Side-chain preferences of a minibinder against a TIGR01244 family protein

A lone tryptophan stands among the methionines, alanines and polar residues of a mostly helical site on a TIGR01244 family protein from Hyphomicrobiales. This protein is the target of a 70-residue minibinder. All structures and effects described here are computed, and none has been confirmed by experiment.

Target sequence: MKPIAVTAKLAVAPQPKLSDFQEFRRSGFTTVVNNRPDGEDPTQLGSAVEAEAARAAGLGYVHIPVTTMGMTEQDARLLKETIEQAPGPVVAHCRSGARSFYLWVLSGDLDSLSDEELLAKARELGVDTNAARAWLAAHRNGSAGDHK

Starting binder sequence: PSREELIRMTIEMIRILQRELAEHEARLKAAEESGGGGMTEEEIEELRREIRRLRFEIKKNMFYLAELLQ

Modelled complex:
């Protein structure tokens, strides 16, 4: 499986197979972030199995389980810090990669992508582009600092 | 709750959060224009923290709404 590049240091991916962890290492990734809660689907590997596969491949591993409504500012900060402190590129995953993308967006680290690039990534991940466009309009307006 | 009910509840939550955000932003703007507006630096910083929290929650609910509409 091929992760979708988001930034120079971040890609997102759907649920990896066991063999994907060696492929991540061979592709130059240094760290896996698992954003998927255990027990979501009986066929998922689960964090314990993933951690062992990552260790065996020589990858760092961080489990930051989220649901879309359960995401917190702390989760987003931890993702951002994990990416910043990683020795190389990070692959983050959940079921489809969408929650990993949302959490990265919520971390506020958007300066490396244009609005068109973000919308293209959202489409590639199956995120509703109308919602993504509305969110980008609020963010681009400097909505945090520039609201009238 | 059905998918349709979740959509309606999420839209209503966004509207509630946006209303609160507008109120807090107006308070912050007034305070900044009057050199604090009778608020302490700690009170202004708490207001800024609340504004950041509300913006985070609005974005999160917008992502959830996007999922429900797929």
């Amino acid at each position: 499986m091929k992760p979708i590049a988001v930034t120079a240091k971040l890609a997102v991916a759907p649920q990896p197979k066991l063999s994907d962890f060696q492929e991540f290492r061979r592709s130059g990734f240094t760290t896996v972030v698992n954003n998927r809660p255990d027990g979501e689907d009986p066929t998922q590997l689960g964090s314990a199995v993933e951690a062992e596969a990552a260790r065996a491949a020589g990858l760092g591993y961080v489990h930051i389980p989220v649901t879309t409504m359960g995401m917190t500012e702390q989760d987003a900060r931890l993702l951002k810090e994990t990416i910043e402190q990683a020795p190389g590129p990070v692959v983050a995953h959940c079921r489809s990669g969408a929650r990993s993308f949302y959490l990265w967006v919520l971390s506020g680290d958007l300066d490396s992508l244009s609005d068109e690039e973000l919308l293209a990534k959202a489409r590639e991940l199956g995120v509703d582009t109308n919602a993504a466009r509305a969110w980008l309009a609020a963010h681009r307006n400097g909505s945090a600092g520039d609201h009238k | 709750p059905s998918r349709e009910e979740l959509i309606r509840m999420t839209i209503e939550m966004i509207r509630i959060l946006q209303r609160e955000l507008a109120e807090h932003e107006a308070r912050l703007k007034a305070a900044e224009e009057s050199g604090g507006g009778g608020m302490t630096e700690e009170e202004i910083e708490e207001l800024r923290r609340e504004i950041r929290r509300l913006r985070f929650e609005i974005k999160k609910n917008m992502f959830y709404l996007a999922e429900l509409l797929q």

The binder initially meets the site mainly through its second helix, which runs past the target's Met69, Met71, Tyr102, Leu106 and that tryptophan, Trp135. Each variant is made from, and compared with, the incumbent, meaning the best design so far. Substitutions always refer to the binder.

When K59T is applied, predicted binding strengthens. Lys59, on the second helix, lies against the target's Leu106 and Trp135. Threonine keeps these contacts and adds a hydrogen bond to Trp135, although the binder's Gln70 loses its bond to the backbone of target Gly126. A short, uncharged side chain probably suits this hydrophobic spot better than lysine. The variant becomes the incumbent.

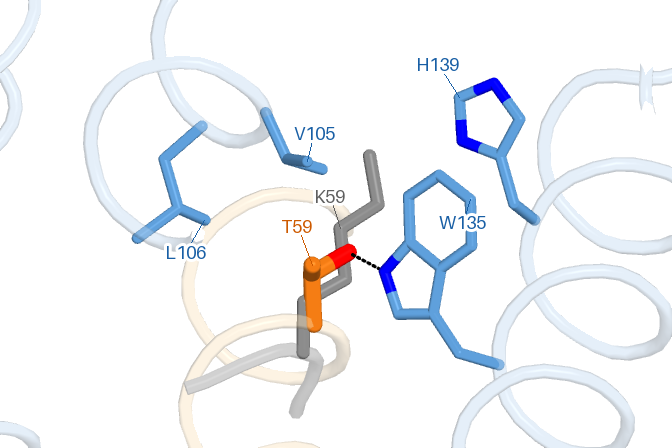
K59T near the target's Leu106 and Trp135, with the old side chain gray, the new one orange and target residues blue. Only one of the repeated predictions is pictured each time, with dashes for its possible hydrogen bonds; some don't hold up in repeat predictions, and the text doesn't count them.

F56I sharply reduces predicted binding. Phe56, also on the second helix, rests against the target's Met71, Thr72, Glu73 and Leu106, whereas the isoleucine variant cannot be placed reliably. Hydrophobicity alone seems insufficient, perhaps because a branched chain cannot cover the same surface as a flat ring. Phe56 stays.

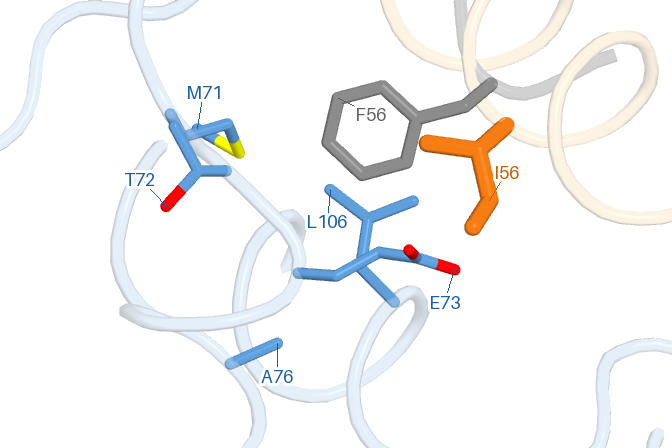
F56I beside the target's Met71, Thr72, Glu73 and Leu106.

Following E25R and L69Q, the binder is expected to hold the target more tightly. On the first helix, Glu25 only grazes target Gly142, while arginine also brushes Ala138 and His139. Binder position 69 makes no lasting contact as either leucine or glutamine. Such light contacts do little to explain the gain, which cannot be assigned to either substitution. Both are carried forward.

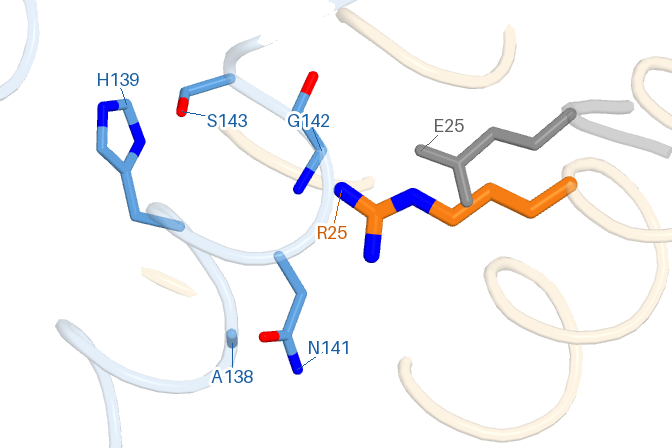
E25R near the target's Ala138, His139 and Gly142.

R52P is predicted to weaken binding. Arginine and proline alike only skim target Glu73, and the binder's Arg55 even gains a hydrogen bond to the backbone of target Ala138. The cost more likely arises within the second helix, since proline lacks the amide hydrogen that helical bonding requires. The variant is set aside.

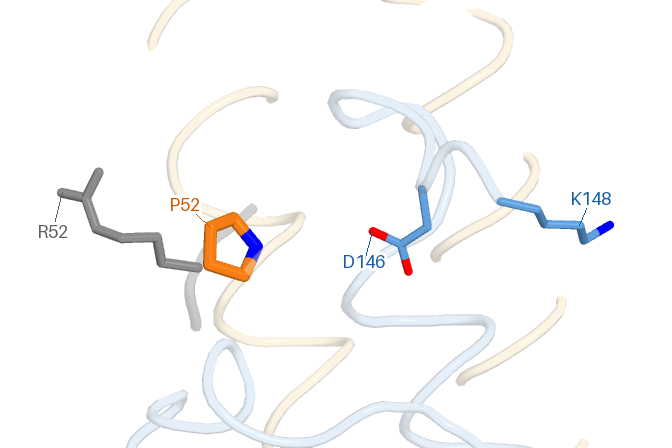
R52P with the target's Asp146 and Lys148.

Carrying R55M and E67L, the binder is severely impaired in modelled binding. Arg55 hydrogen-bonds to target His139 and forms a salt bridge with Asp146, while Glu67 hydrogen-bonds to target Thr68 and touches Tyr102. Methionine lies against Ala138 and His139, and leucine against Thr68, but neither can make those polar bonds. The binder shifts, and new contacts with the target's Asp128 and Ala131 evidently do not compensate. Neither substitution is kept.

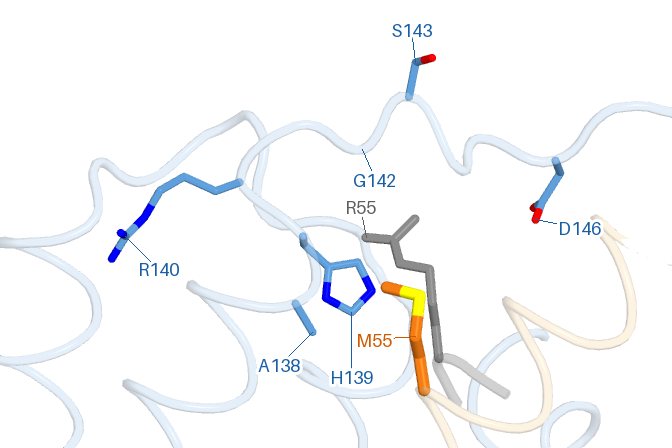
R55M among the target's Ala138, His139 and Asp146.

With E33A applied, predicted binding persists essentially unchanged. Neither residue at this first-helix position engages the target steadily, which probably explains the indifference. The incumbent stands.

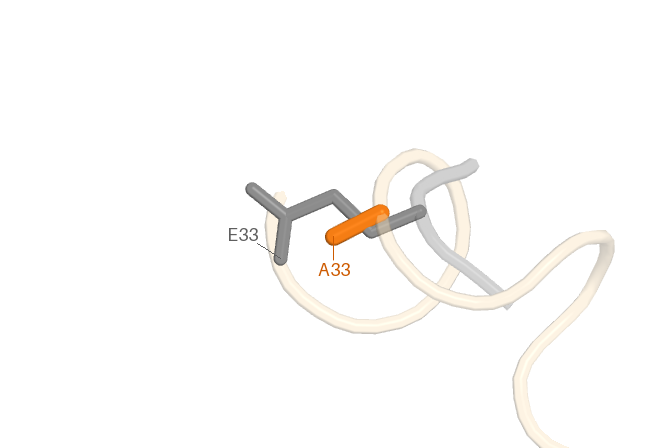
E33A, with no target residue close enough to be drawn.

The effect of R55W with I58T is to boost predicted binding. Tryptophan gives up arginine's polar bonds but spreads across the target's Leu106, Ala138 and His139. Thr58 loses isoleucine's faint contact with Ala138, and the binder's Arg25 gains a hydrogen bond to that residue's backbone. Burial of the broad indole ring is a plausible source of the gain, though it is not tested alone. The pair enters the incumbent.

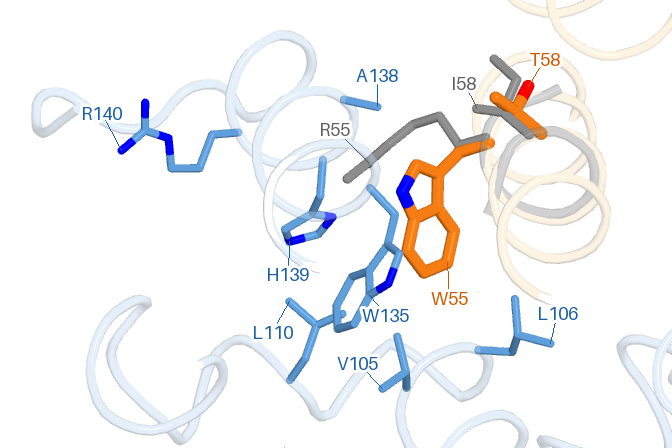
R55W and I58T near the target's Leu106, Trp135, Ala138 and His139.

Following F63W and E67F, the binder is expected to bind far less tightly. Phe63 sits among the target's Tyr102, Val105, Leu106 and Trp135. Tryptophan leaves Leu106 and reaches further, to Phe101, Leu118, Val127 and Ala132, while Phe67 retains Tyr102 but loses the bond to Thr68. The binder moves, and its Arg25 bond and Asn61 contact disappear. Added bulk may displace the helix more than it improves the fit, and the variant is dropped.

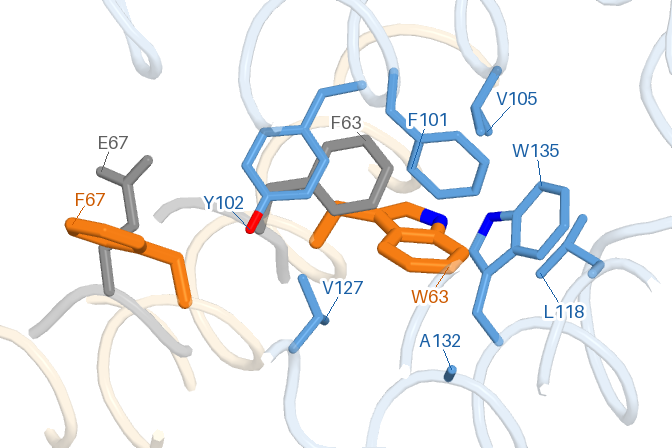
F63W and E67F with the target's Phe101, Tyr102, Val105 and Trp135.

F56L together with Y64F is predicted to weaken binding greatly. Leu56 still reaches the target's Glu73 and Leu106 but no longer Met71 or Thr72, whereas Phe64 preserves tyrosine's contact with Met69. In the shifted complex, the binder's Trp55 also leaves target His139. Given the isoleucine result, position 56 is the likelier cause. The incumbent is retained.

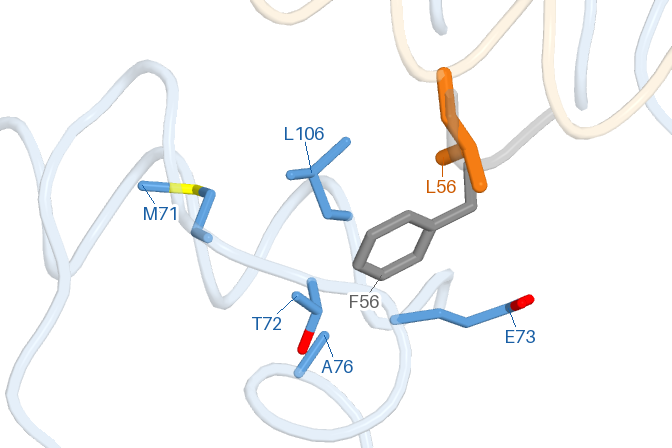
F56L beside the target's Met71, Thr72, Glu73 and Leu106.

Carrying R25Y and Q70A, the binder is impaired in predicted binding. Tyrosine stays against target Gly142 but lacks arginine's bond to the Ala138 backbone, and alanine at the binder's tip loses a marginal contact with target Gly126. The binder also shifts, parting its Thr59 from Trp135 and its Phe63 from Leu106. Peripheral residues may thus help to seat the central ones. Both substitutions are discarded.

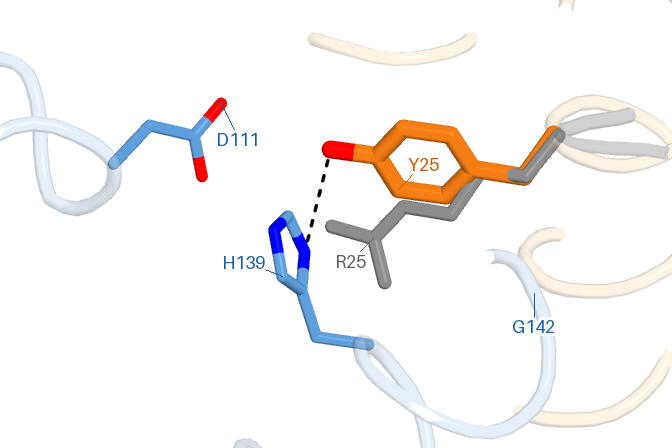
R25Y near the target's His139 and Gly142, with the old binder laid onto the new pose.

When R52Q and F56G are applied, modelled binding weakens drastically. No dependable arrangement of the complex emerges. Arg52 has little contact to lose, whereas glycine removes the entire ring lying against the target's Met71 and Leu106 and also favors helices poorly, so it probably does most of the harm. The incumbent remains.

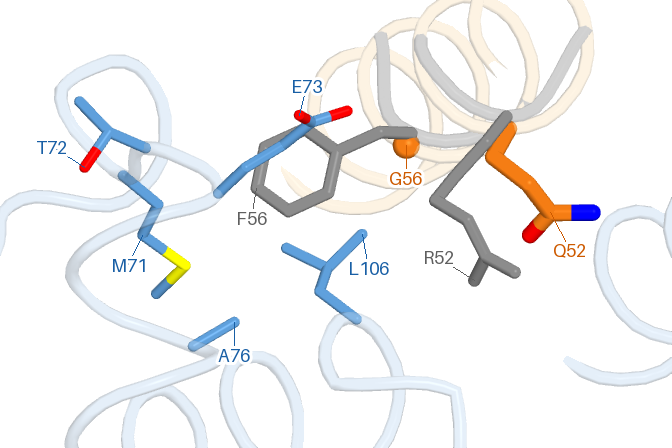
F56G and R52Q near the target's Met71, Glu73 and Leu106, with the variant laid onto the earlier design's pose.

F63P with E67Y greatly reduces predicted binding. The binder's position becomes uncertain, so only the former contacts can guide interpretation. Proline removes the ring between the target's Tyr102 and Trp135 and may distort the helix, while tyrosine replaces the carboxylate that bonds to Thr68. Either could be responsible, and neither is adopted.

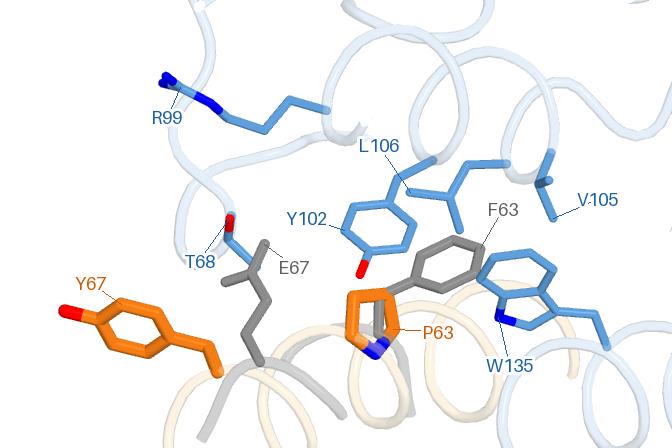
F63P and E67Y with the target's Thr68, Tyr102, Leu106 and Trp135.

Following F56H and T59N, the binder is expected to bind much more weakly. Again no binding mode is trustworthy. Both original residues touch target Leu106, and the more polar histidine and asparagine plausibly make poor partners for its hydrocarbon side chain. Phe56 and Thr59 are kept.

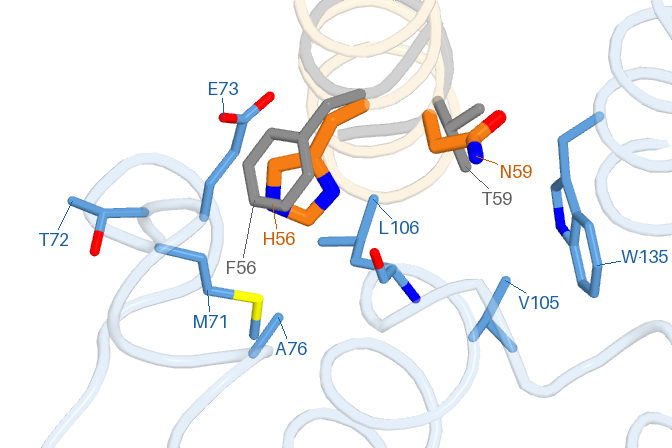
F56H and T59N near the target's Met71, Leu106 and Trp135, with the variant laid onto the earlier design's pose.

F56Y with A66I is predicted to weaken binding substantially. Tyrosine hydrogen-bonds to the backbone of target Leu106 but loses Met71 and Thr72. Ile66 lies against the target's Val127 and Ala131, where alanine only grazes the latter. The binder's Arg52 gains a salt bridge with target Glu73, yet Arg25 loses its backbone bond and Lys60 leaves target Thr68. The hydroxyl may draw the ring out of place, although the bulkier Ile66 could also contribute. The variant is rejected.

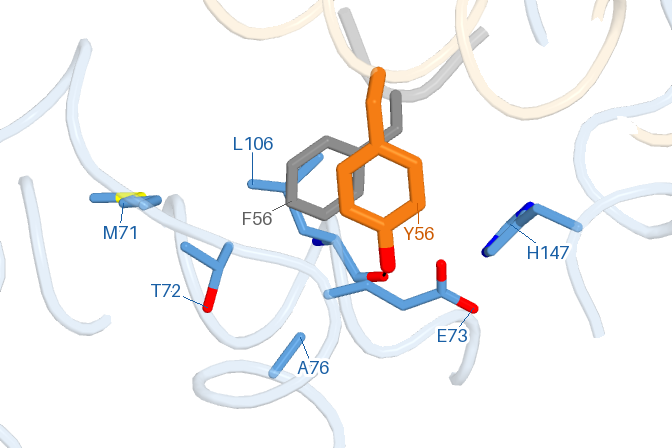
F56Y beside the target's Met71, Thr72, Glu73 and Leu106.

Carrying F56D and N61L, the binder is heavily impaired in modelled binding. The complex is too uncertain to show whether leucine keeps asparagine's contact with target Met69. Aspartate would put a negative charge in place of the ring, close to target Glu73, which is probably unfavorable. The incumbent is unchanged.

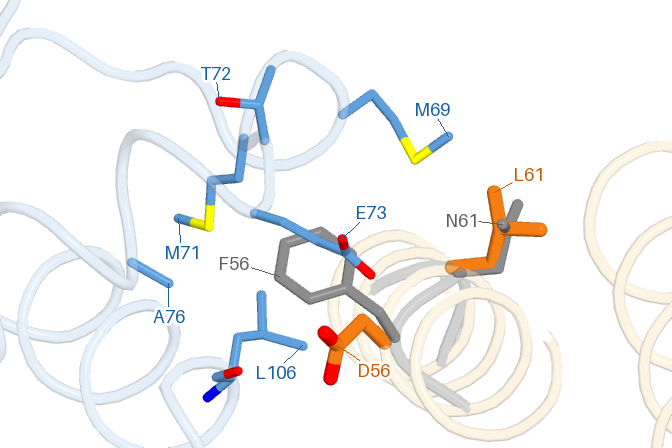
F56D and N61L near the target's Met69, Met71 and Glu73, with the variant laid onto the earlier design's pose.

When W55A and K60V are applied, predicted binding falls steeply. Alanine retains only a trace of tryptophan's contact, at target Ala138. Lys60 runs along the target's Thr68, Met69 and Met71 and hydrogen-bonds to the backbones of both methionines, whereas valine touches Met69 and Leu106 without such bonds. Lost surface and lost bonds may both matter, and the pair is abandoned.

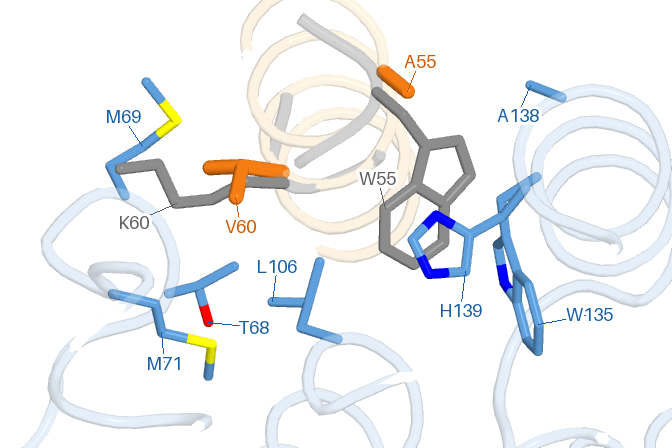
K60V and W55A with the target's Met69, Met71, Leu106 and Ala138.

R52H leaves predicted binding about as it was. Histidine sits more fully against target Glu73 than arginine does, without evident benefit. This tolerance suggests that the earlier proline penalty concerns the backbone. Arg52 remains in the incumbent.

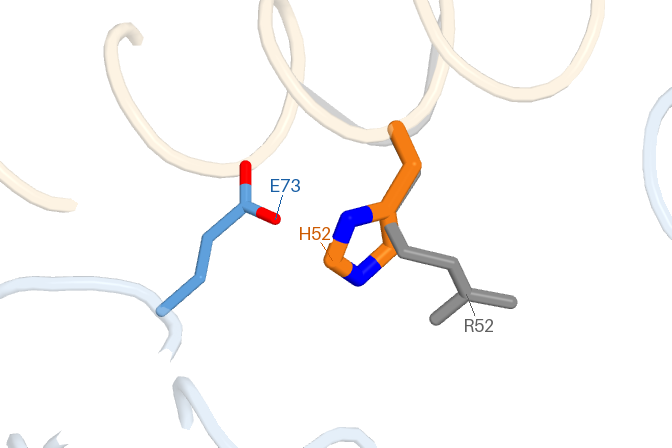
R52H beside the target's Glu73.

Following K60M and Y64L, the binder is expected to hold the target far less tightly. It finds no convincing placement. Methionine approaches lysine in length but has no amino group to bond with the target backbone, and leucine removes the ring beside target Met69. Their effects cannot be separated, and neither is retained.

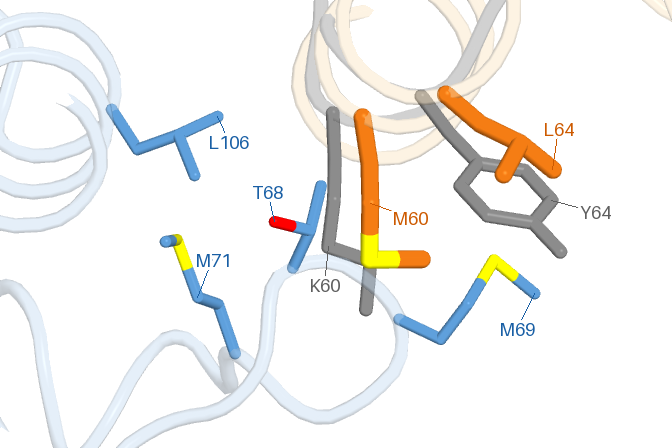
K60M and Y64L near the target's Thr68, Met69 and Met71.

W55F with E67I is predicted to weaken binding markedly. Phenylalanine meets the target's Trp135 and His139 but loses Leu106 and Ala138. Isoleucine touches target Thr68 without hydrogen-bonding and leaves Tyr102, while the binder's Asn61 and Phe63 lose Met69 and Trp135 respectively. The smaller ring and the missing carboxylate are both plausible causes. The incumbent stands.

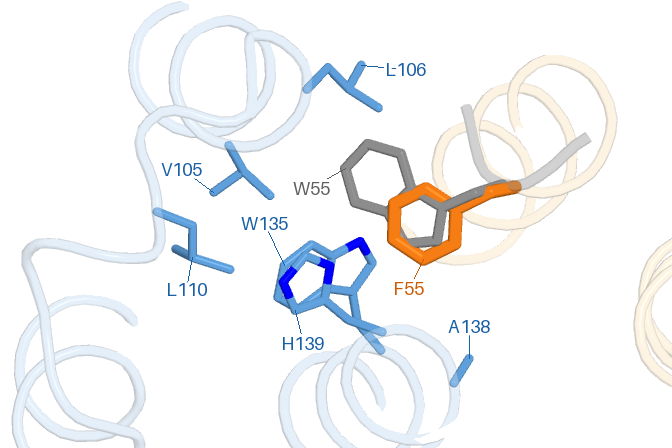
W55F near the target's Leu106, Trp135, Ala138 and His139.

The best design overall combines K59T, E25R, L69Q, R55W and I58T. Its modelled interface is confident, and its predicted binding is far better than that of the starting design.

Final binder sequence: PSREELIRMTIEMIRILQRELAEHRARLKAAEESGGGGMTEEEIEELRREIRRLWFETTKNMFYLAELQQ

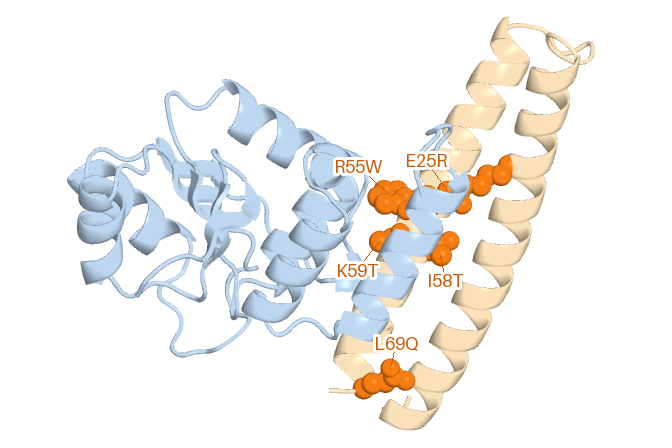
The whole final complex, with the target pale blue, the binder pale orange and side chains that differ from the start as orange spheres.

The predictions favor a binder that covers the surface around target Leu106 with closely fitted rings. Phenylalanine at binder position 56, reaching target Met71 and Thr72, is the clearest preference, since every variant replacing it fares far worse, including isoleucine on its own. Phe63 lies between the target's Tyr102 and Trp135, Trp55 spans Leu106 to His139, and Tyr64 rests on Met69. Beside target Trp135, position 59 does better with a small, uncharged threonine than with lysine.

Around this core, the predictions favor hydrogen-bonding side chains: Lys60 for the backbone of the target's Met69 and Met71, Glu67 for Thr68, and Arg25 for the backbone of Ala138. The evidence for these, as for Trp55, Phe63 and Tyr64, comes from paired substitutions and is less direct. Binder positions 33 and 52 allow some variation. The changes to avoid are proline in the contacting helix, reshaping of the central rings, and hydrophobic replacements at positions 60 and 67.